# Minibinder design against an (S)-ureidoglycine aminohydrolase cupin domain-containing protein

The target is an (S)-ureidoglycine aminohydrolase cupin domain-containing protein from Actinomycetes, possibly a single domain of it.

Target sequence: MTDHLLAPNAVLQGADVALADNPLAPEDVVAGSPRSGIVSLAAVGDTEVGVWELGVGVVQDTEVDEAFVVLSGEATVDFADGTPSLELRAGSIGRLAAGARTTWTVRETLRKVYVA

Starting binder sequence: DEAAEIRRYARLFRRVVAEARRTMPEESYEQVIRDFERQYAEVLEAGTARAFRRFFRRLLRFQYLRKILLEVEAQ

The two are predicted to dock like this:
């Protein structure tokens, strides 16, 4: 396994972590030409800790179950089912339910740490 | 049982790769699928349902692959 970038008893700076490209399906890019990146850092028990990033633009997605902390950026997450929107900025802590249909409006490239 | 779970995951991954080959732009396919196929060889060698579940959790974090998986499972 190559997902042990964060060894036990160690630390990384989330802002500095290199990400692999996370290609977006063209039909899910509603506006702009955002790029997405992702990397898995560690397995903790049965969960994974990683970093995810999405550039400026508007992107649709179907979510997986996760909790996250925003390191930087600014975005609004809208839900198709009418759940109140999330407004995200540095320090935001949030949760996404598996299967939630979302639209991300990213105004400043958003980088987050996730646990899932 | 664990063996049945592993067989279901193996069939599912083969279908995901086949669908990705058919629908993803060639550059995206090469960039993403080649890496997962390399990881998959290690998962087969481990031979546990836990290794397969972890593999699929990683796969699902890639938006395009999640989209394909959902489509494949709907069939």

All structures and outcomes here are model predictions, so experiments might show different effects on binding.

Round 1. K67R, in the binder's fourth helix, ties by the score with the reference (the best design so far, here the starting one). The lysine lies against target A25 and E27 and forms salt bridges with E27 and D28. Arginine keeps the packing and the D28 bridge but gives up the E27 bridge. Either positive side chain appears to suit this short acidic helix, and K67 stays.

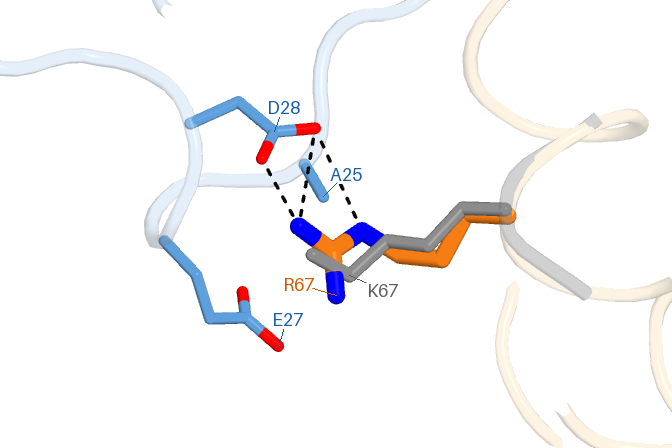
K67R beside target A25, E27 and D28, with the old side chain in gray, the new one in orange and target residues in blue. Each close-up shows one of several predicted models, with close polar atoms joined by dashes; the text counts only contacts that most of the models share.

Round 2. F62I, in the loop between the binder's third and fourth helices, makes no real difference to the score. Phenylalanine rests on target N22 and I38, whereas the smaller isoleucine only grazes N22, P23 and I38. A new backbone hydrogen bond between binder Y64 and target P23 may offset the looser fit. The reference keeps F62.

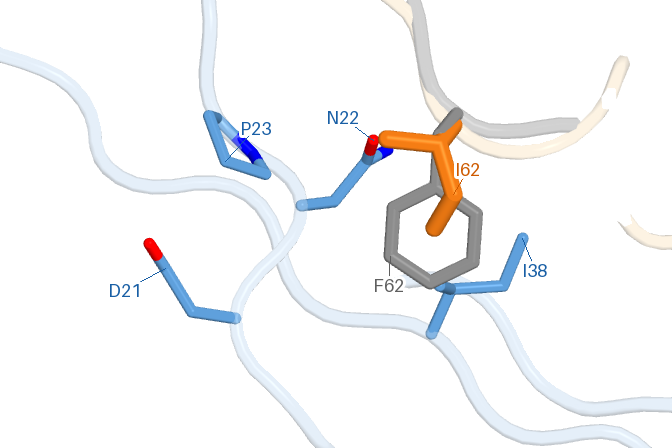
F62I with target D21, N22, P23 and I38.

Round 3. R38H, in the binder's second helix, also comes out level with the reference. Neither arginine nor histidine makes lasting contact with the target, which probably explains why the swap matters so little. The mutation is dropped.

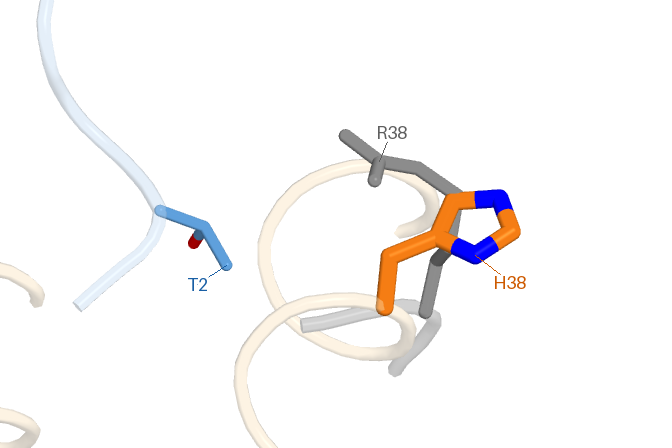
R38H with target T2.

Round 4. Y64W, in the binder's fourth helix, is superior by the score and gives the new reference. Tyrosine covers target L24 and A25, and tryptophan extends that coverage to P23 and P26. These consecutive residues all have nonpolar side chains, and prolines stack well against aromatic rings. The broader ring plausibly helps by burying more of this surface.

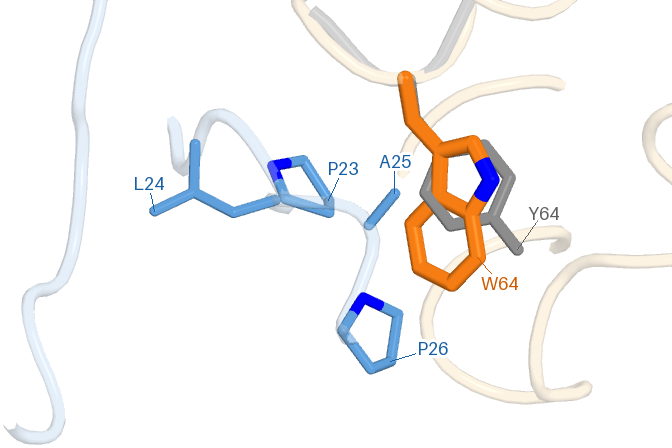
Y64W with target P23, L24, A25 and P26.

Round 5. K67R, now in the W64 background, again scores about the same as the reference. Arginine retains only the salt bridge with target D28, losing the E27 bridge and the packing on A25 and E27. Nearby, binder Q63 trades its hydrogen bonds with target D28 and the A25 backbone for one with the Q60 backbone and packing on D61. The rearrangement brings no net gain, so lysine remains.

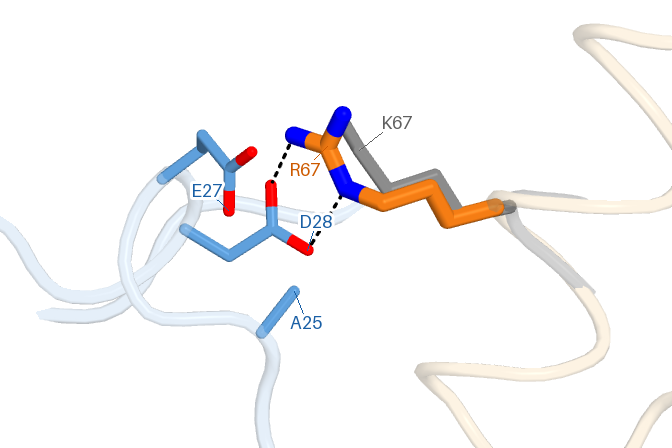
K67R in the W64 design, with target A25, E27 and D28.

Round 6. With W64Q, the design is inferior by the score. Glutamine still touches target P23, L24 and A25 and adds a hydrogen bond to the L24 backbone, but it does not reach P26. Binder K67 also stops packing on target E27, while binder Q39 gains contact with target M1. An extra hydrogen bond seems a poor exchange for a broad ring on this nonpolar stretch, and W64 is retained.

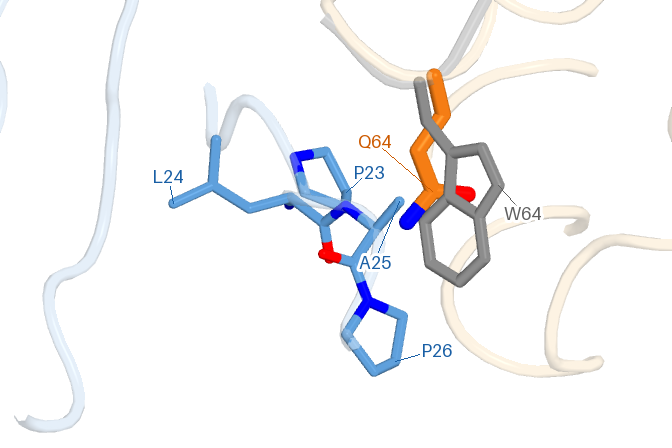
W64Q with target P23, L24, A25 and P26.

Round 7. Q63V, in the binder's fourth helix, is far inferior by the score and is discarded. Glutamine packs on target L24 and hydrogen bonds to D28 and the A25 backbone. Valine keeps only the bond from its own backbone to target N22. Binder S28 and V32 also leave target P23, and W64 leaves L24, although binder Y29 picks up target D21 and P23 and binder R54 picks up A43. A short, branched side chain cannot replace the amide's hydrogen bonds, which probably help seat the binder on this loop.

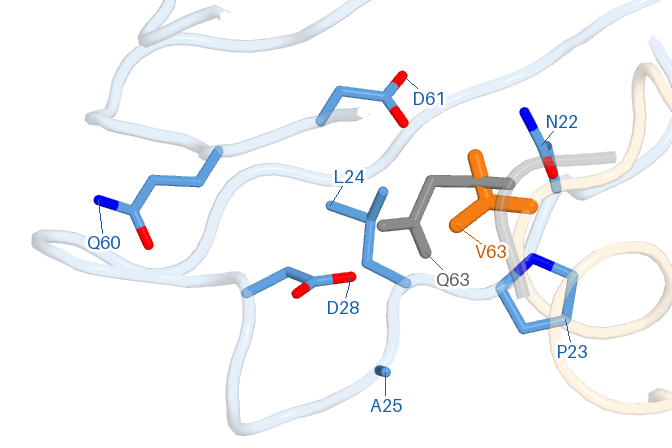
Q63V with target N22, L24, A25, D28 and neighboring residues.

Round 8. R50Y, in the binder's third helix, leaves the score essentially unchanged. The arginine's salt bridge with target D46, a loop residue, becomes a hydrogen bond from tyrosine to the same aspartate. A positive charge therefore seems optional here. The reference continues with R50.

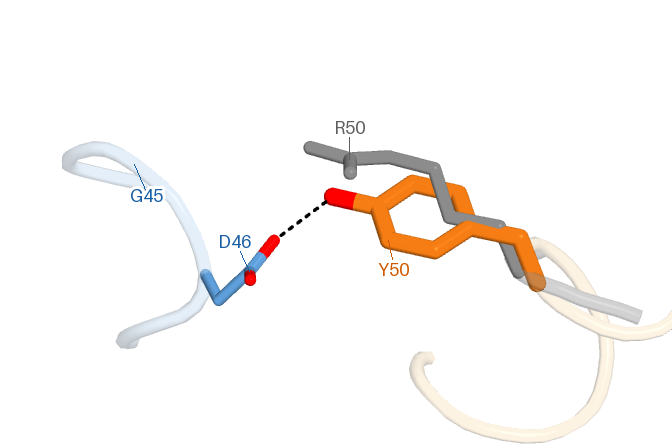
R50Y with target G45 and D46.

Round 9. For Q63L, the score is far inferior to that of the reference. The binder can no longer be placed on the target with confidence, so leucine's contacts cannot be described. Leucine is closer to glutamine in size than valine is, yet it equally lacks the amide that bonds to target D28 and the A25 backbone. Together, the two mutations suggest that this position needs hydrogen bonding more than bulk. Q63 stays.

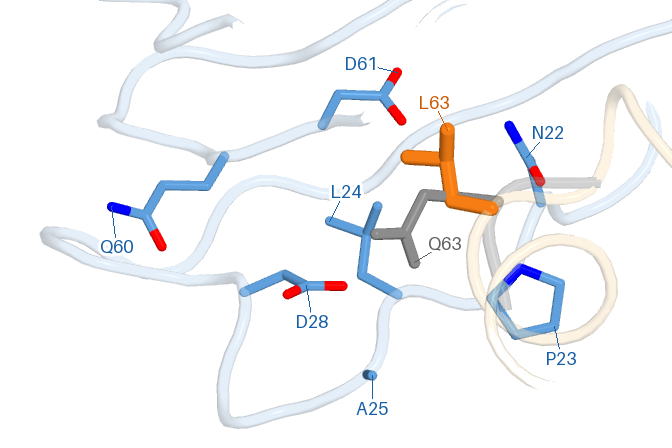
Q63L with target N22, L24, A25, D28 and neighboring residues.

Round 10. R50H is on a par with the reference by the score. The shorter histidine only brushes target D46, where arginine forms a salt bridge. Since a salt bridge, a hydrogen bond and a faint touch all fare alike, this contact appears to contribute little. Arginine is left in place.

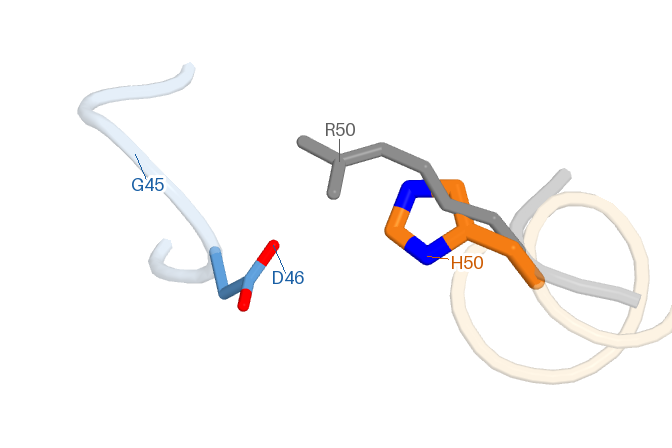
R50H with target G45 and D46.

Round 11. R61H, at the end of the binder's third helix, is neither superior nor inferior by the score. Arginine lies on the target strand residues I38 and Y114. Histidine keeps both, adds V64 and hydrogen bonds to E66, while binder R50 gains a bond to the backbone of target G45. The added contacts bring no benefit, perhaps because burying a polar ring on a largely hydrophobic patch carries its own cost. The mutation is not kept.

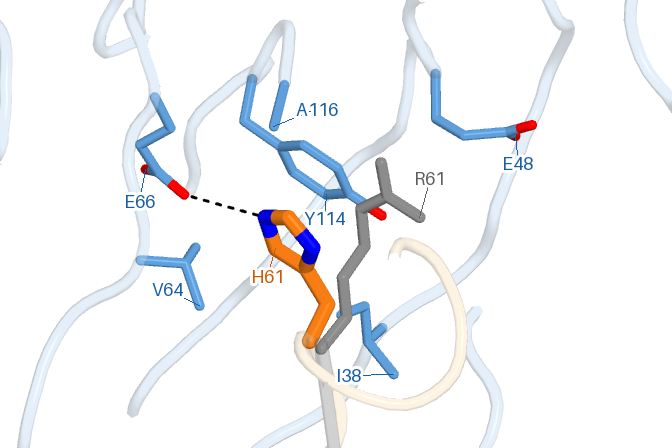
R61H with target I38, V64, E66, Y114 and neighboring residues.

Round 12. R61M proves superior by the score and joins W64 in the reference. Methionine packs on target V64 and A116 as well as the I38 and Y114 that arginine touches. Flexible and uncharged, it can probably mold to this hydrophobic patch without the cost of burying a polar group. Elsewhere, binder E42 gains hydrogen bonds to the backbone of target M1 and T2, and binder Q63 switches a bond from the backbone of target A25 to that of Q60.

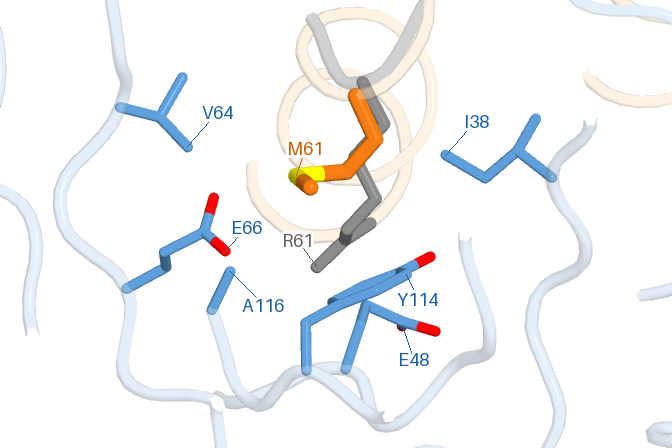
R61M with target I38, V64, Y114, A116 and neighboring residues.

Round 13. L44R, in the binder's second helix, matches the reference by the score. Neither side chain engages the target in any sustained way. Other contacts shift without net effect: binder Q63 returns from the backbone of target Q60 to that of A25, binder E42 loses its bond to target M1, and binder R66 leaves target V64. L44 is retained.

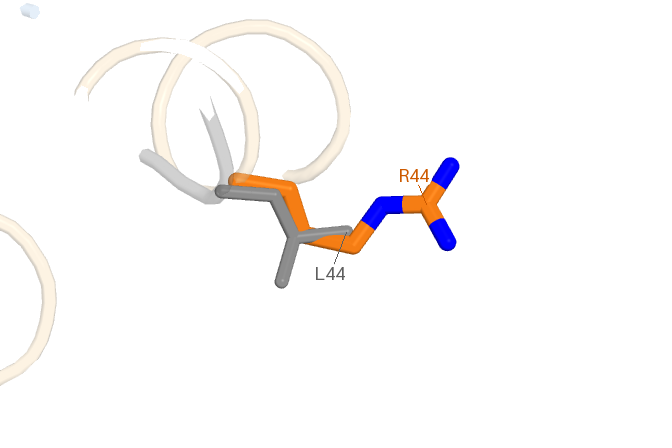
L44R, with no target residue close enough to be drawn.

Round 14. R54A, in the binder's third helix, is superior by the score and is carried forward. The arginine forms a salt bridge with target E48 in the starting design, but by now only skims A43 and E48, and alanine just skims E48. Farther away, binder P25 settles on target P26, and binder Y29 packs on target P23 and hydrogen bonds to the L24 backbone. Binder S28 leaves target P23, W64 leaves L24, and Q63 loses its bond to Q60. The local contacts do not explain the gain; alanine may stabilize the helix or let the binder sit a little differently.

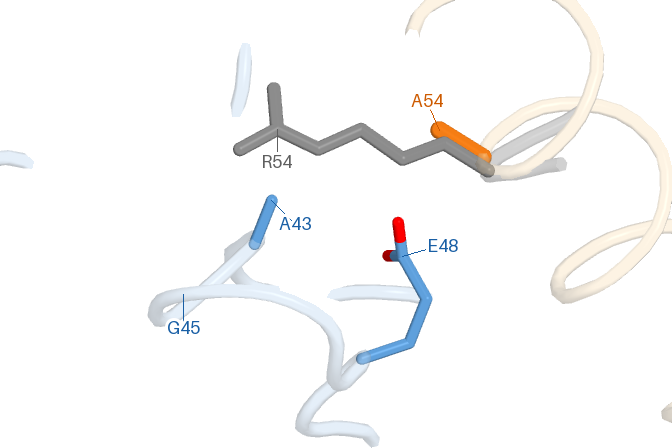
R54A with target A43, G45 and E48.

Round 15. E42K, a charge reversal in the binder's second helix, leaves the design inferior by the score. Glutamate packs on target M1 and T2 and hydrogen bonds to the M1 backbone, whereas lysine forms a salt bridge with D3 instead. Binder P25 and Y29 also lose the contacts gained in round 14, while binder S28, Q31 and W64 pick up target P23, D21 and L24, respectively. The new bridge apparently cannot make up for the lost hold on the start of the target chain and the shift along the loop. E42 stays.

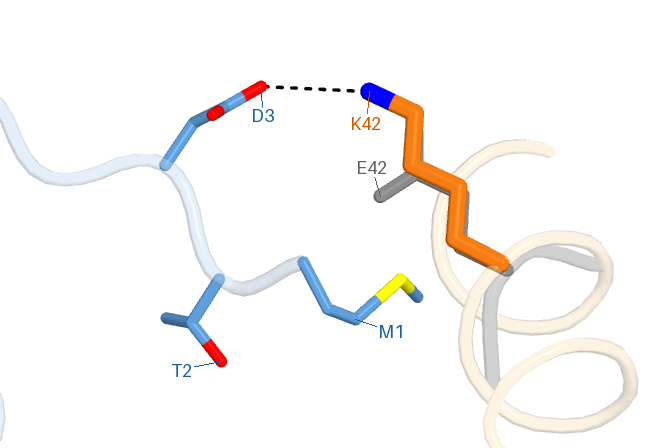
E42K with target M1, T2 and D3.

Round 16. By the score, M61Y is far inferior to the reference. Tyrosine keeps methionine's contacts with target I38, V64, Y114 and A116, adds W52 and E66, and hydrogen bonds to E66 and K112. Meanwhile, binder Q63 loses a hydrogen bond to target D61. The contacts alone do not account for so large a drop, but the big, rigid ring may crowd the patch or bury polar groups unfavorably. Methionine is kept.

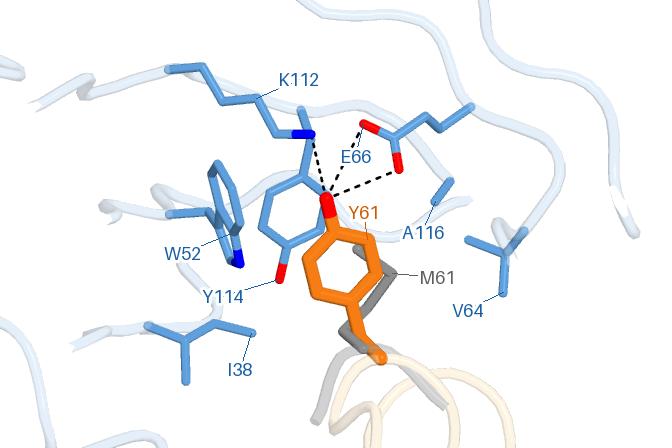
M61Y with target I38, W52, V64, E66, K112, Y114 and A116.

The best design overall is the one from round 14, which carries R54A, R61M and Y64W. It is far superior to the starting design by the score, and its interface is predicted with confidence.

Final binder sequence: DEAAEIRRYARLFRRVVAEARRTMPEESYEQVIRDFERQYAEVLEAGTARAFRAFFRRLLMFQWLRKILLEVEAQ

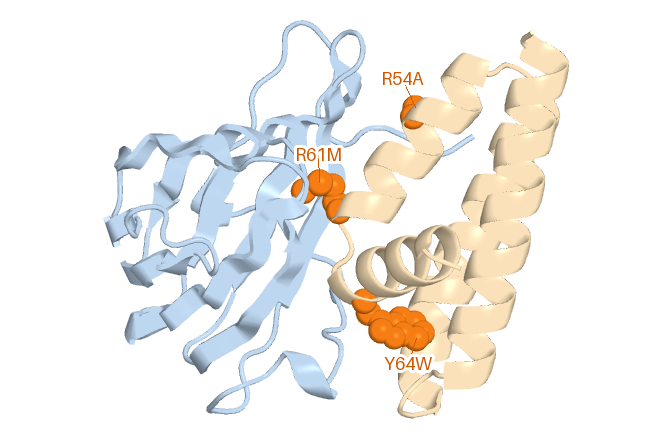
The whole final complex, with the target in pale blue, the binder in pale orange and the side chains that differ from the start as orange spheres.

The predictions favor a binder that grips target N22 to D28 and covers the hydrophobic patch of I38, V64, Y114 and A116, chiefly through binder positions 61 to 64. At 61 they prefer flexible, nonpolar methionine over arginine or histidine, and strongly disfavor tyrosine despite its extra contacts. At 63 they favor glutamine, whose amide bonds to target D28, D61 and the A25 backbone; nonpolar valine and leucine should be avoided. At 64 they favor a broad aromatic ring, with tryptophan lying on target P23 and A25 in the final model, over tyrosine or glutamine.

Around this core, the predictions favor glutamate over lysine at binder position 42, next to the start of the target chain, and alanine over arginine at 54. Position 67 accepts lysine or arginine opposite target D28, position 62 accepts phenylalanine or isoleucine, and positions 38, 44 and 50 tolerate the substitutions tried. Binder Y29, V32, R57, R58, R66 and L70 also contact the target, but their preferences are untested. Overall, the predictions favor well-fitted nonpolar packing around the Q63 hydrogen bonds, and adding polar contacts elsewhere does not reliably improve a design.